Substitutions in a nanobody against the C2 domain of synaptotagmin-like protein 5

An exposed tyrosine marks this site on the C2 domain of rat synaptotagmin-like protein 5. It shares a face of beta strands with a phenylalanine, a histidine and flanking lysines.

Target sequence: VTGEILLHISYCYKTGGLYIFVKNCRNLAIGDEKKQRTDAYVKSYLLPDKTRNNKRKTKIRTGTNPEFNETLKYTISHTQLETRTLQLSVWHYDRFGRNSFLGEVEIAFDSWNFENPCDEWF

Starting nanobody: QVQLQESGGGLVQAGGSLRLSCAASGNSISDEVMGWYRQAPGKEREFVAAIFPDDSTSYADSVKGRFTISRDNAKNTVYLQMNSLKPEDTAVYYCASLVNDYWGQGTQVTVSS

Computed backbone of the complex, before any changes:
Amino acid sequence: VTGEILLHISYCYKTGGLYIFVKNCRNLAIGDEKKQRTDAYVKSYLLPDKTRNNKRKTKIRTGTNPEFNETLKYTISHTQLETRTLQLSVWHYDRFGRNSFLGEVEIAFDSWNFENPCDEWF
Amino acid sequence: QVQLQESGGGLVQAGGSLRLSCAASGNSISDEVMGWYRQAPGKEREFVAAIFPDDSTSYADSVKGRFTISRDNAKNTVYLQMNSLKPEDTAVYYCASLVNDYWGQGTQVTVSS
């Protein structure tokens, strides 16, 4: 796994909204060796739930330092959130459907501090 | 249906300030991730700032320290305070709901040298 991802994670206790702002990635690997390019997207699950309804994806952006600036949203109570782990995986899109894995971050919420959210590299 | 209407753009000298407003109608913005994007002629639209339901914020590196996003939920309005303006800030500025992908019509900001 190479590269980093810049995130802003916030939670609204009033509504149960978990917001994952996916800003950008840097230093991603080359996904298409022949064309020397990467067409990246980020896929999200709030583990352990891997059902289709728990999947979120960004749009596809070209480059090894892509900028997404997209927010992925989950609705979940704070009590349930404390048992969950956010899995963000970065993939290279291939138009023929065989996407390549570029990296992954897991963030456990069992002791996560939501009080002062900020942009953080992972 | 959410409708977003920007205002407050105009012509300003470099080093000056402007405050943009984005009035929302239809739905409350209190539970929305609201943001500002800008697009200069011939360039791709770029992210400027976002404000989250918990009032935390995120900024593009190019505007950190100069721009401040805020909101007034009672007026259903988002603001962008732009200080220390540079000619490079010249663009059409768009207000958006980032989760639901609603966009305003844009307001022109022109910064003269």

All structures and changes in binding described here are computed predictions, and none has been checked by measurement. Residues are numbered sequentially along each chain, not by an antibody scheme. Each step alters the parent sequence, meaning the best nanobody so far.

The first step makes Phe52 to Leu and Thr57 to Ser in CDR2. Phe52 rests against the target's His8 and Phe21, while Thr57 only grazes His8. The variant is a far poorer predicted binder. It has no reliable pose, and the effects of the two substitutions cannot be separated.

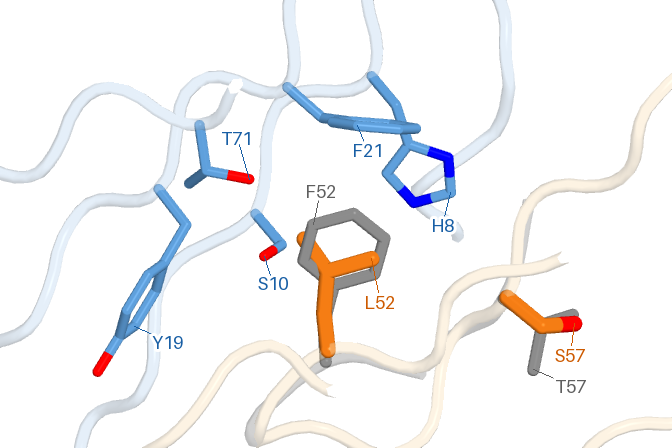
Phe52 to Leu and Thr57 to Ser, with old side chains gray, new ones orange, and target residues including His8 and Phe21 blue. Each close-up shows one of several predicted models, with close polar atoms joined by dashes; the discussion ignores those that don't recur across predictions.

The second step pairs Phe52 to Gln with Ser56 to Asp, replacing a CDR2 serine that hydrogen bonds to target His8 and lies against Pro117. This too is a far poorer predicted binder. No dependable placement emerges, so contacts cannot explain the loss.

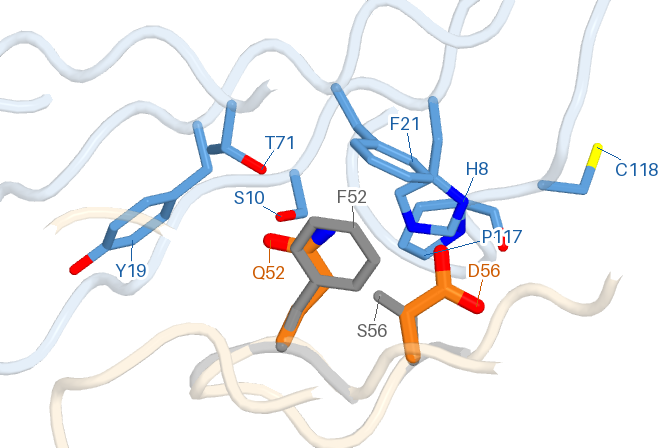
Phe52 to Gln and Ser56 to Asp, laid onto the parent's pose near target His8, Phe21 and Pro117.

Next come Val33 to Ala in CDR1 and Asp101 to Gly in CDR3. The valine contacts target Tyr19, and the aspartate just reaches target Lys59. The result is a better predicted binder, and both substitutions are kept. Ala33 still meets Tyr19, Gly101 has no steady partner, and binder Phe52 now also packs against Tyr19. The smaller alanine may let these rings approach, though the glycine could contribute.

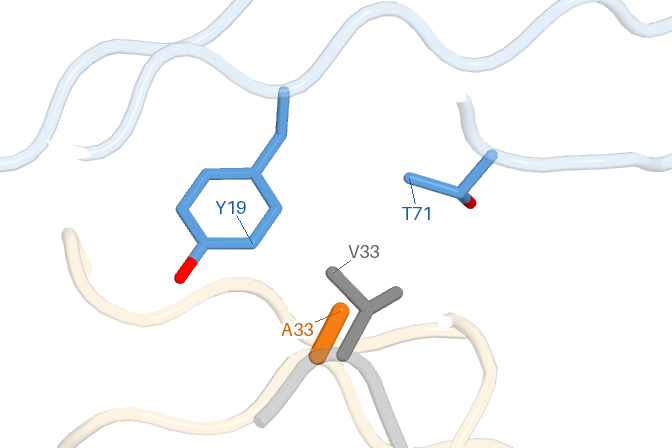
Val33 to Ala beside target Tyr19 and Thr71.

Ser56 to Gln lengthens the side chain that bonds to target His8. On its own it gives a far poorer predicted binder. Glutamine keeps the contact with target Pro117 but loses the hydrogen bond, probably because its polar end reaches too far.

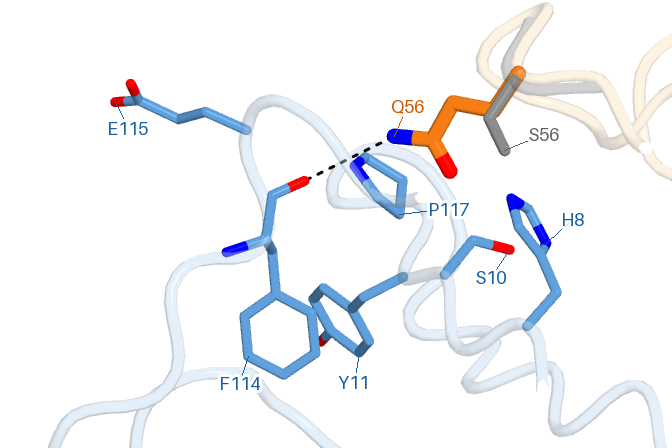
Ser56 to Gln near target His8 and Pro117.

The fifth step combines Asp31 to Pro in CDR1 with Asp54 to Glu in CDR2. Asp31 touches target Thr15 and bonds through its backbone to Tyr19, while Asp54 skims the target's Ser10, Tyr11 and Pro117. This is a better predicted binder and becomes the parent sequence. Pro31 preserves the old contacts, and the longer Glu54 packs and hydrogen bonds with Ser10. Binder Glu32 now does likewise with Tyr19 and forms a salt bridge with target Lys73. Added reach, a stiffer CDR1, or both may be responsible.

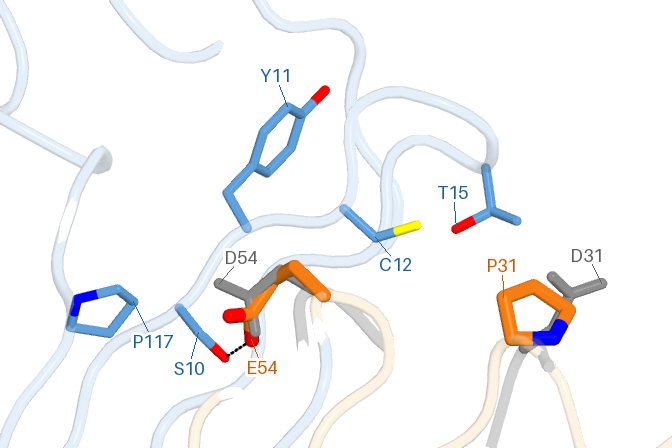
Asp31 to Pro and Asp54 to Glu with target Ser10, Cys12 and Thr15.

Phe52 to Gln is then tried with Tyr59 to Glu. Phe52 now sits among the target's His8, Tyr19 and Phe21, and the Tyr59 backbone bonds to target Lys23. A far poorer predicted binder results. Glu59 keeps the backbone bond, but Gln52 only brushes the rings, and binder Glu32 loses its partners. Lost aromatic packing is the likelier cause, although it is not isolated here.

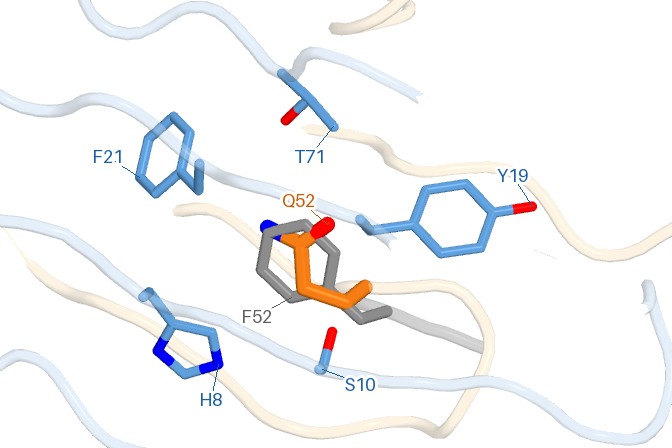
Phe52 to Gln among target His8, Tyr19 and Phe21.

Pro53 to Lys replaces a CDR2 residue lying against target Cys12 and Tyr19. The variant is a far poorer predicted binder. Lysine touches the same residues, while binder Pro31 loses target Thr15. So small a change in contacts explains little, and the proline may be needed to shape the loop.

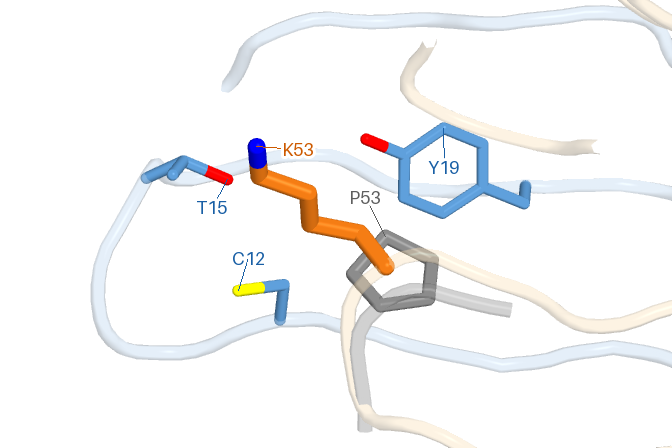
Pro53 to Lys near target Cys12, Thr15 and Tyr19.

Leu98 to Pro alters a CDR3 residue that, in the current parent sequence, scarcely reaches target Thr71. It yields a better predicted binder and is carried forward. Pro98 makes no lasting contact, binder Tyr37 loses its bond to the backbone of target Asn69, binder Val99 leaves target Tyr19, and binder Lys64 nears the like charge of target Lys23. These contacts do not explain the gain, which might come from loop conformation.

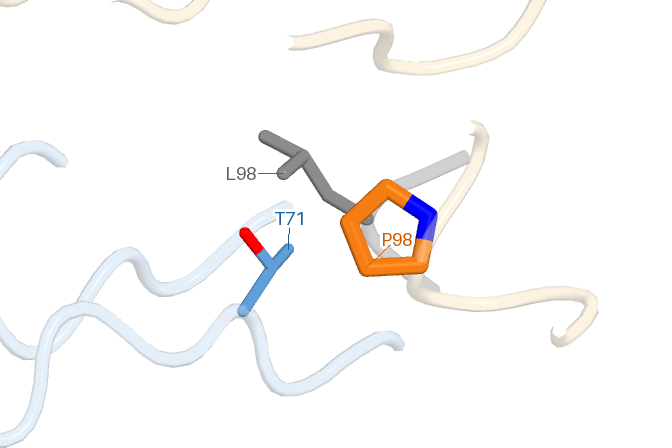
Leu98 to Pro near target Thr71.

The ninth step makes Thr57 to Tyr and Ser58 to Ala in CDR2. Thr57 grazes target His8 and Asp119, whereas Ser58 lies on target Phe21 and hydrogen bonds to Lys23 and Asp119. The pair makes a poorer predicted binder. Tyr57 adds little, Ala58 keeps only the packing, and binder Glu54 leaves target Ser10. A new salt bridge from binder Asp61 to Lys23 apparently cannot make up for the missing hydroxyl.

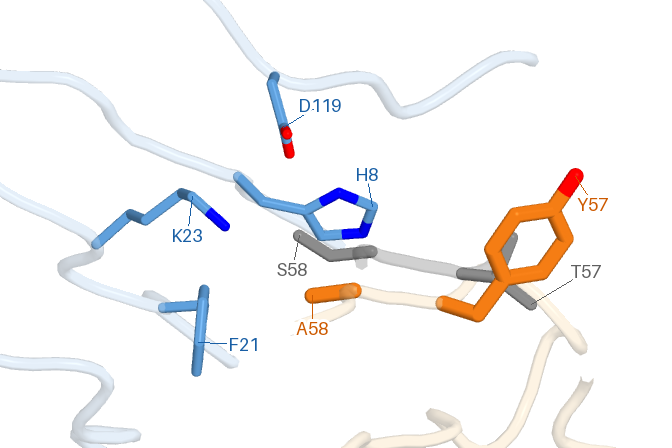
Thr57 to Tyr and Ser58 to Ala with target His8, Phe21, Lys23 and Asp119.

Ser56 to Asn puts a short amide in place of the hydroxyl bonded to target His8. This is a poorer predicted binder. Contact with target Pro117 survives, but the His8 bond goes, as does the hold of binder Glu54 on target Ser10. Polarity alone seems insufficient without suitable geometry.

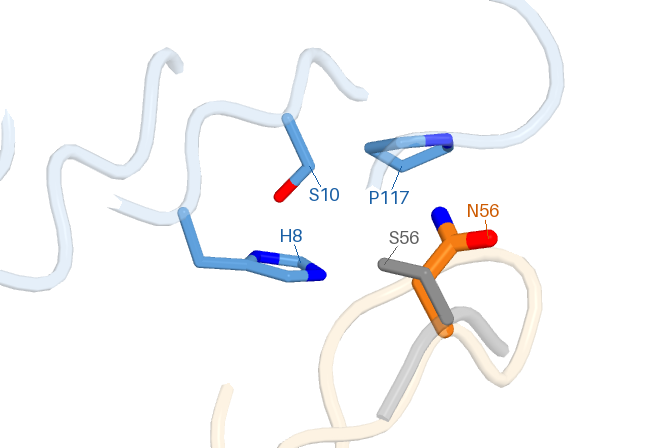
Ser56 to Asn near target His8, Ser10 and Pro117.

Phe52 to Leu, now alone, exchanges the ring among target His8, Tyr19 and Phe21 for a branched hydrocarbon. The outcome is a far poorer predicted binder. Leucine packs only against His8, and binder Ser58 loses its bond to target Asp119. The spot appears to need the breadth of an aromatic ring as well as its hydrophobicity.

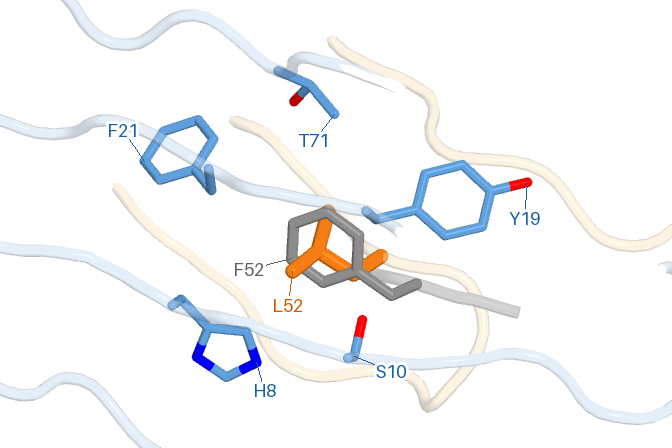
Phe52 to Leu among target His8, Tyr19 and Phe21.

Glu32 to Gln and Phe52 to Asn change the CDR1 partner of target Tyr19 and Lys73 along with that same ring. Together they give a far poorer predicted binder, with no trustworthy pose. Removing either the charge or the ring could account for it.

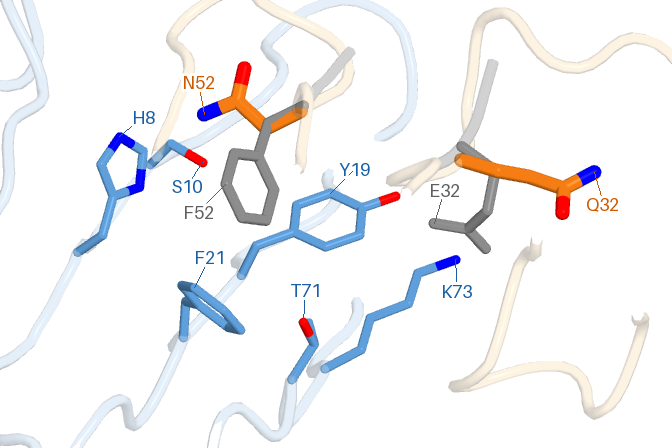
Glu32 to Gln and Phe52 to Asn, laid onto the parent's pose near target Tyr19, Phe21 and Lys73.

Another step joins Phe52 to Gln with Ser56 to Trp, at positions that both contact target His8. The variant is a poorer predicted binder. The pose shifts, and Gln52 makes only glancing contact. Trp56 packs against the target's His8, Phe21 and Asp119 and hydrogen bonds to His8 and Asp119. Its ring may partly replace the lost phenylalanine, which would fit a milder drop than in the other Gln52 variants.

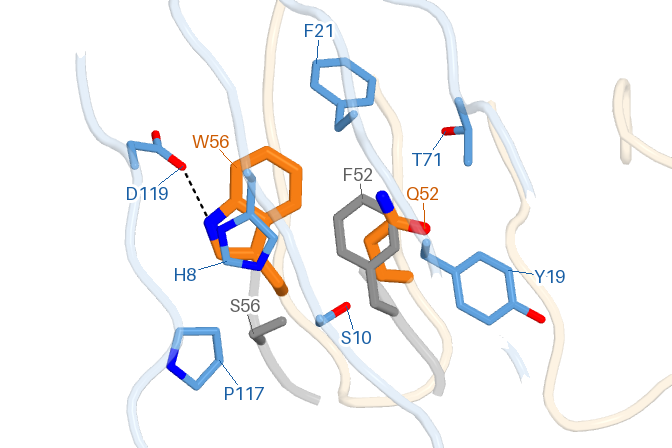
Phe52 to Gln and Ser56 to Trp with target His8, Phe21 and Asp119.

Pro31 to Asn comes with Ser56 to Ala. The proline touches target Thr15, and the serine engages target His8 and Pro117. Here the result is a poorer predicted binder. Asn31 adds contact with target Cys12 and a backbone bond to Tyr19, but Ala56 cannot bond to His8, and binder Glu54 leaves target Ser10. Although the backbone of binder Thr57 picks up His8, losing the hydroxyl or the proline's rigidity may cost more.

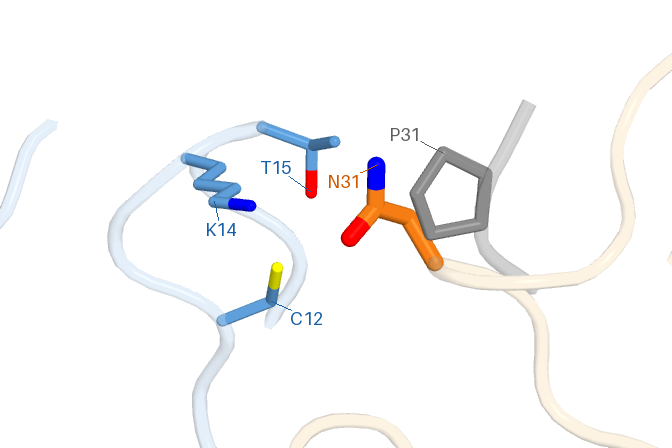
Pro31 to Asn near target Cys12, Lys14 and Thr15.

Ser58 to Gly removes the side chain that meets target Phe21, Lys23 and Asp119. It produces a far poorer predicted binder. Glycine hardly reaches Phe21, the serine's hydrogen bonds vanish, and binder Glu54 again leaves target Ser10. Lost contacts and a looser backbone probably outweigh new polar contacts from binder Asp61 and Asn100.

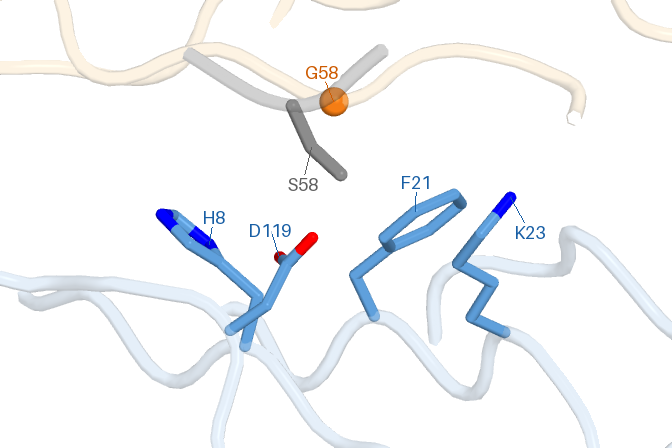
Ser58 to Gly near target Phe21, Lys23 and Asp119.

Pro53 to Gln and Ser58 to Ala alter the proline on target Cys12 and Tyr19 and the serine bridging target Lys23 and Asp119. This is a far poorer predicted binder. Gln53 bonds to the backbone of target Tyr11 but gives up Tyr19, and Ala58 retains only target Phe21. Either loss may matter.

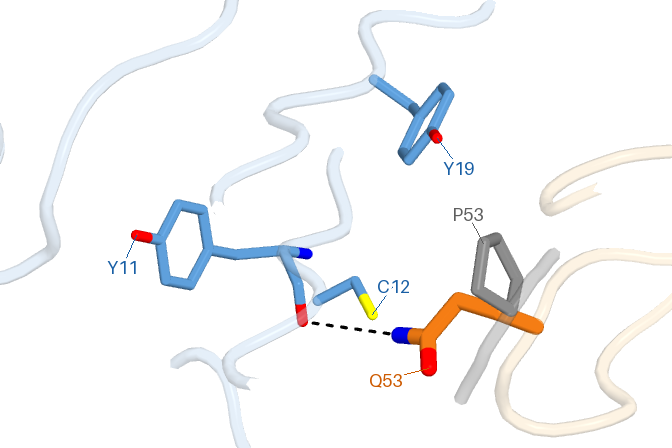
Pro53 to Gln near target Tyr11, Cys12 and Tyr19.

The best design is the parent sequence from the eighth step, carrying Asp31 to Pro, Val33 to Ala, Asp54 to Glu, Leu98 to Pro and Asp101 to Gly. It is a far better predicted binder than the start, with a confidently modelled interface.

Final sequence: QVQLQESGGGLVQAGGSLRLSCAASGNSISPEAMGWYRQAPGKEREFVAAIFPEDSTSYADSVKGRFTISRDNAKNTVYLQMNSLKPEDTAVYYCASPVNGYWGQGTQVTVSS

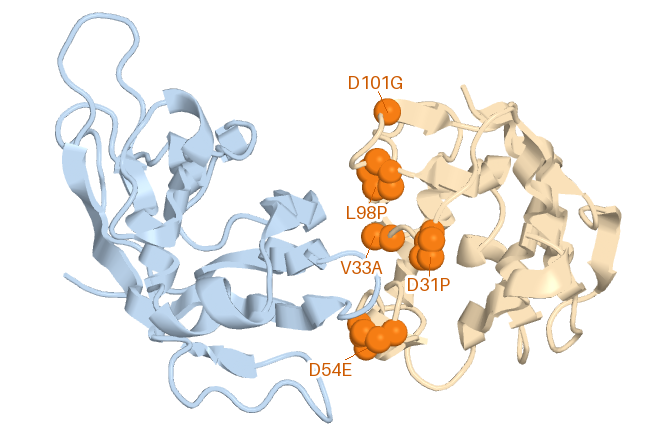
The final complex, with the target pale blue, the binder pale orange and side chains that differ from the start as orange spheres.

The predictions favor an interface built on CDR2. Binder Phe52 supplies an aromatic ring among target His8, Tyr19 and Phe21, and binder Pro53 fits against target Cys12 and Tyr19. Small hydroxyl side chains suit binder positions 56 and 58, the former bonding to target His8 and the latter to target Lys23 and Asp119. Around this core, the favored binder has Glu54 reaching target Ser10, Glu32 pairing with target Lys73, and compact residues at 31 and 33, though the gains at 31, 33, 54 and 101 all come from paired substitutions. Proline at 98 helps without steady contact, while binder Phe47 and Val99 provide packing that no step tests. The changes to avoid are nonaromatic residues at 52, long flexible side chains at 53, amides at 56 and removal of either serine hydroxyl, even when new contacts appear elsewhere.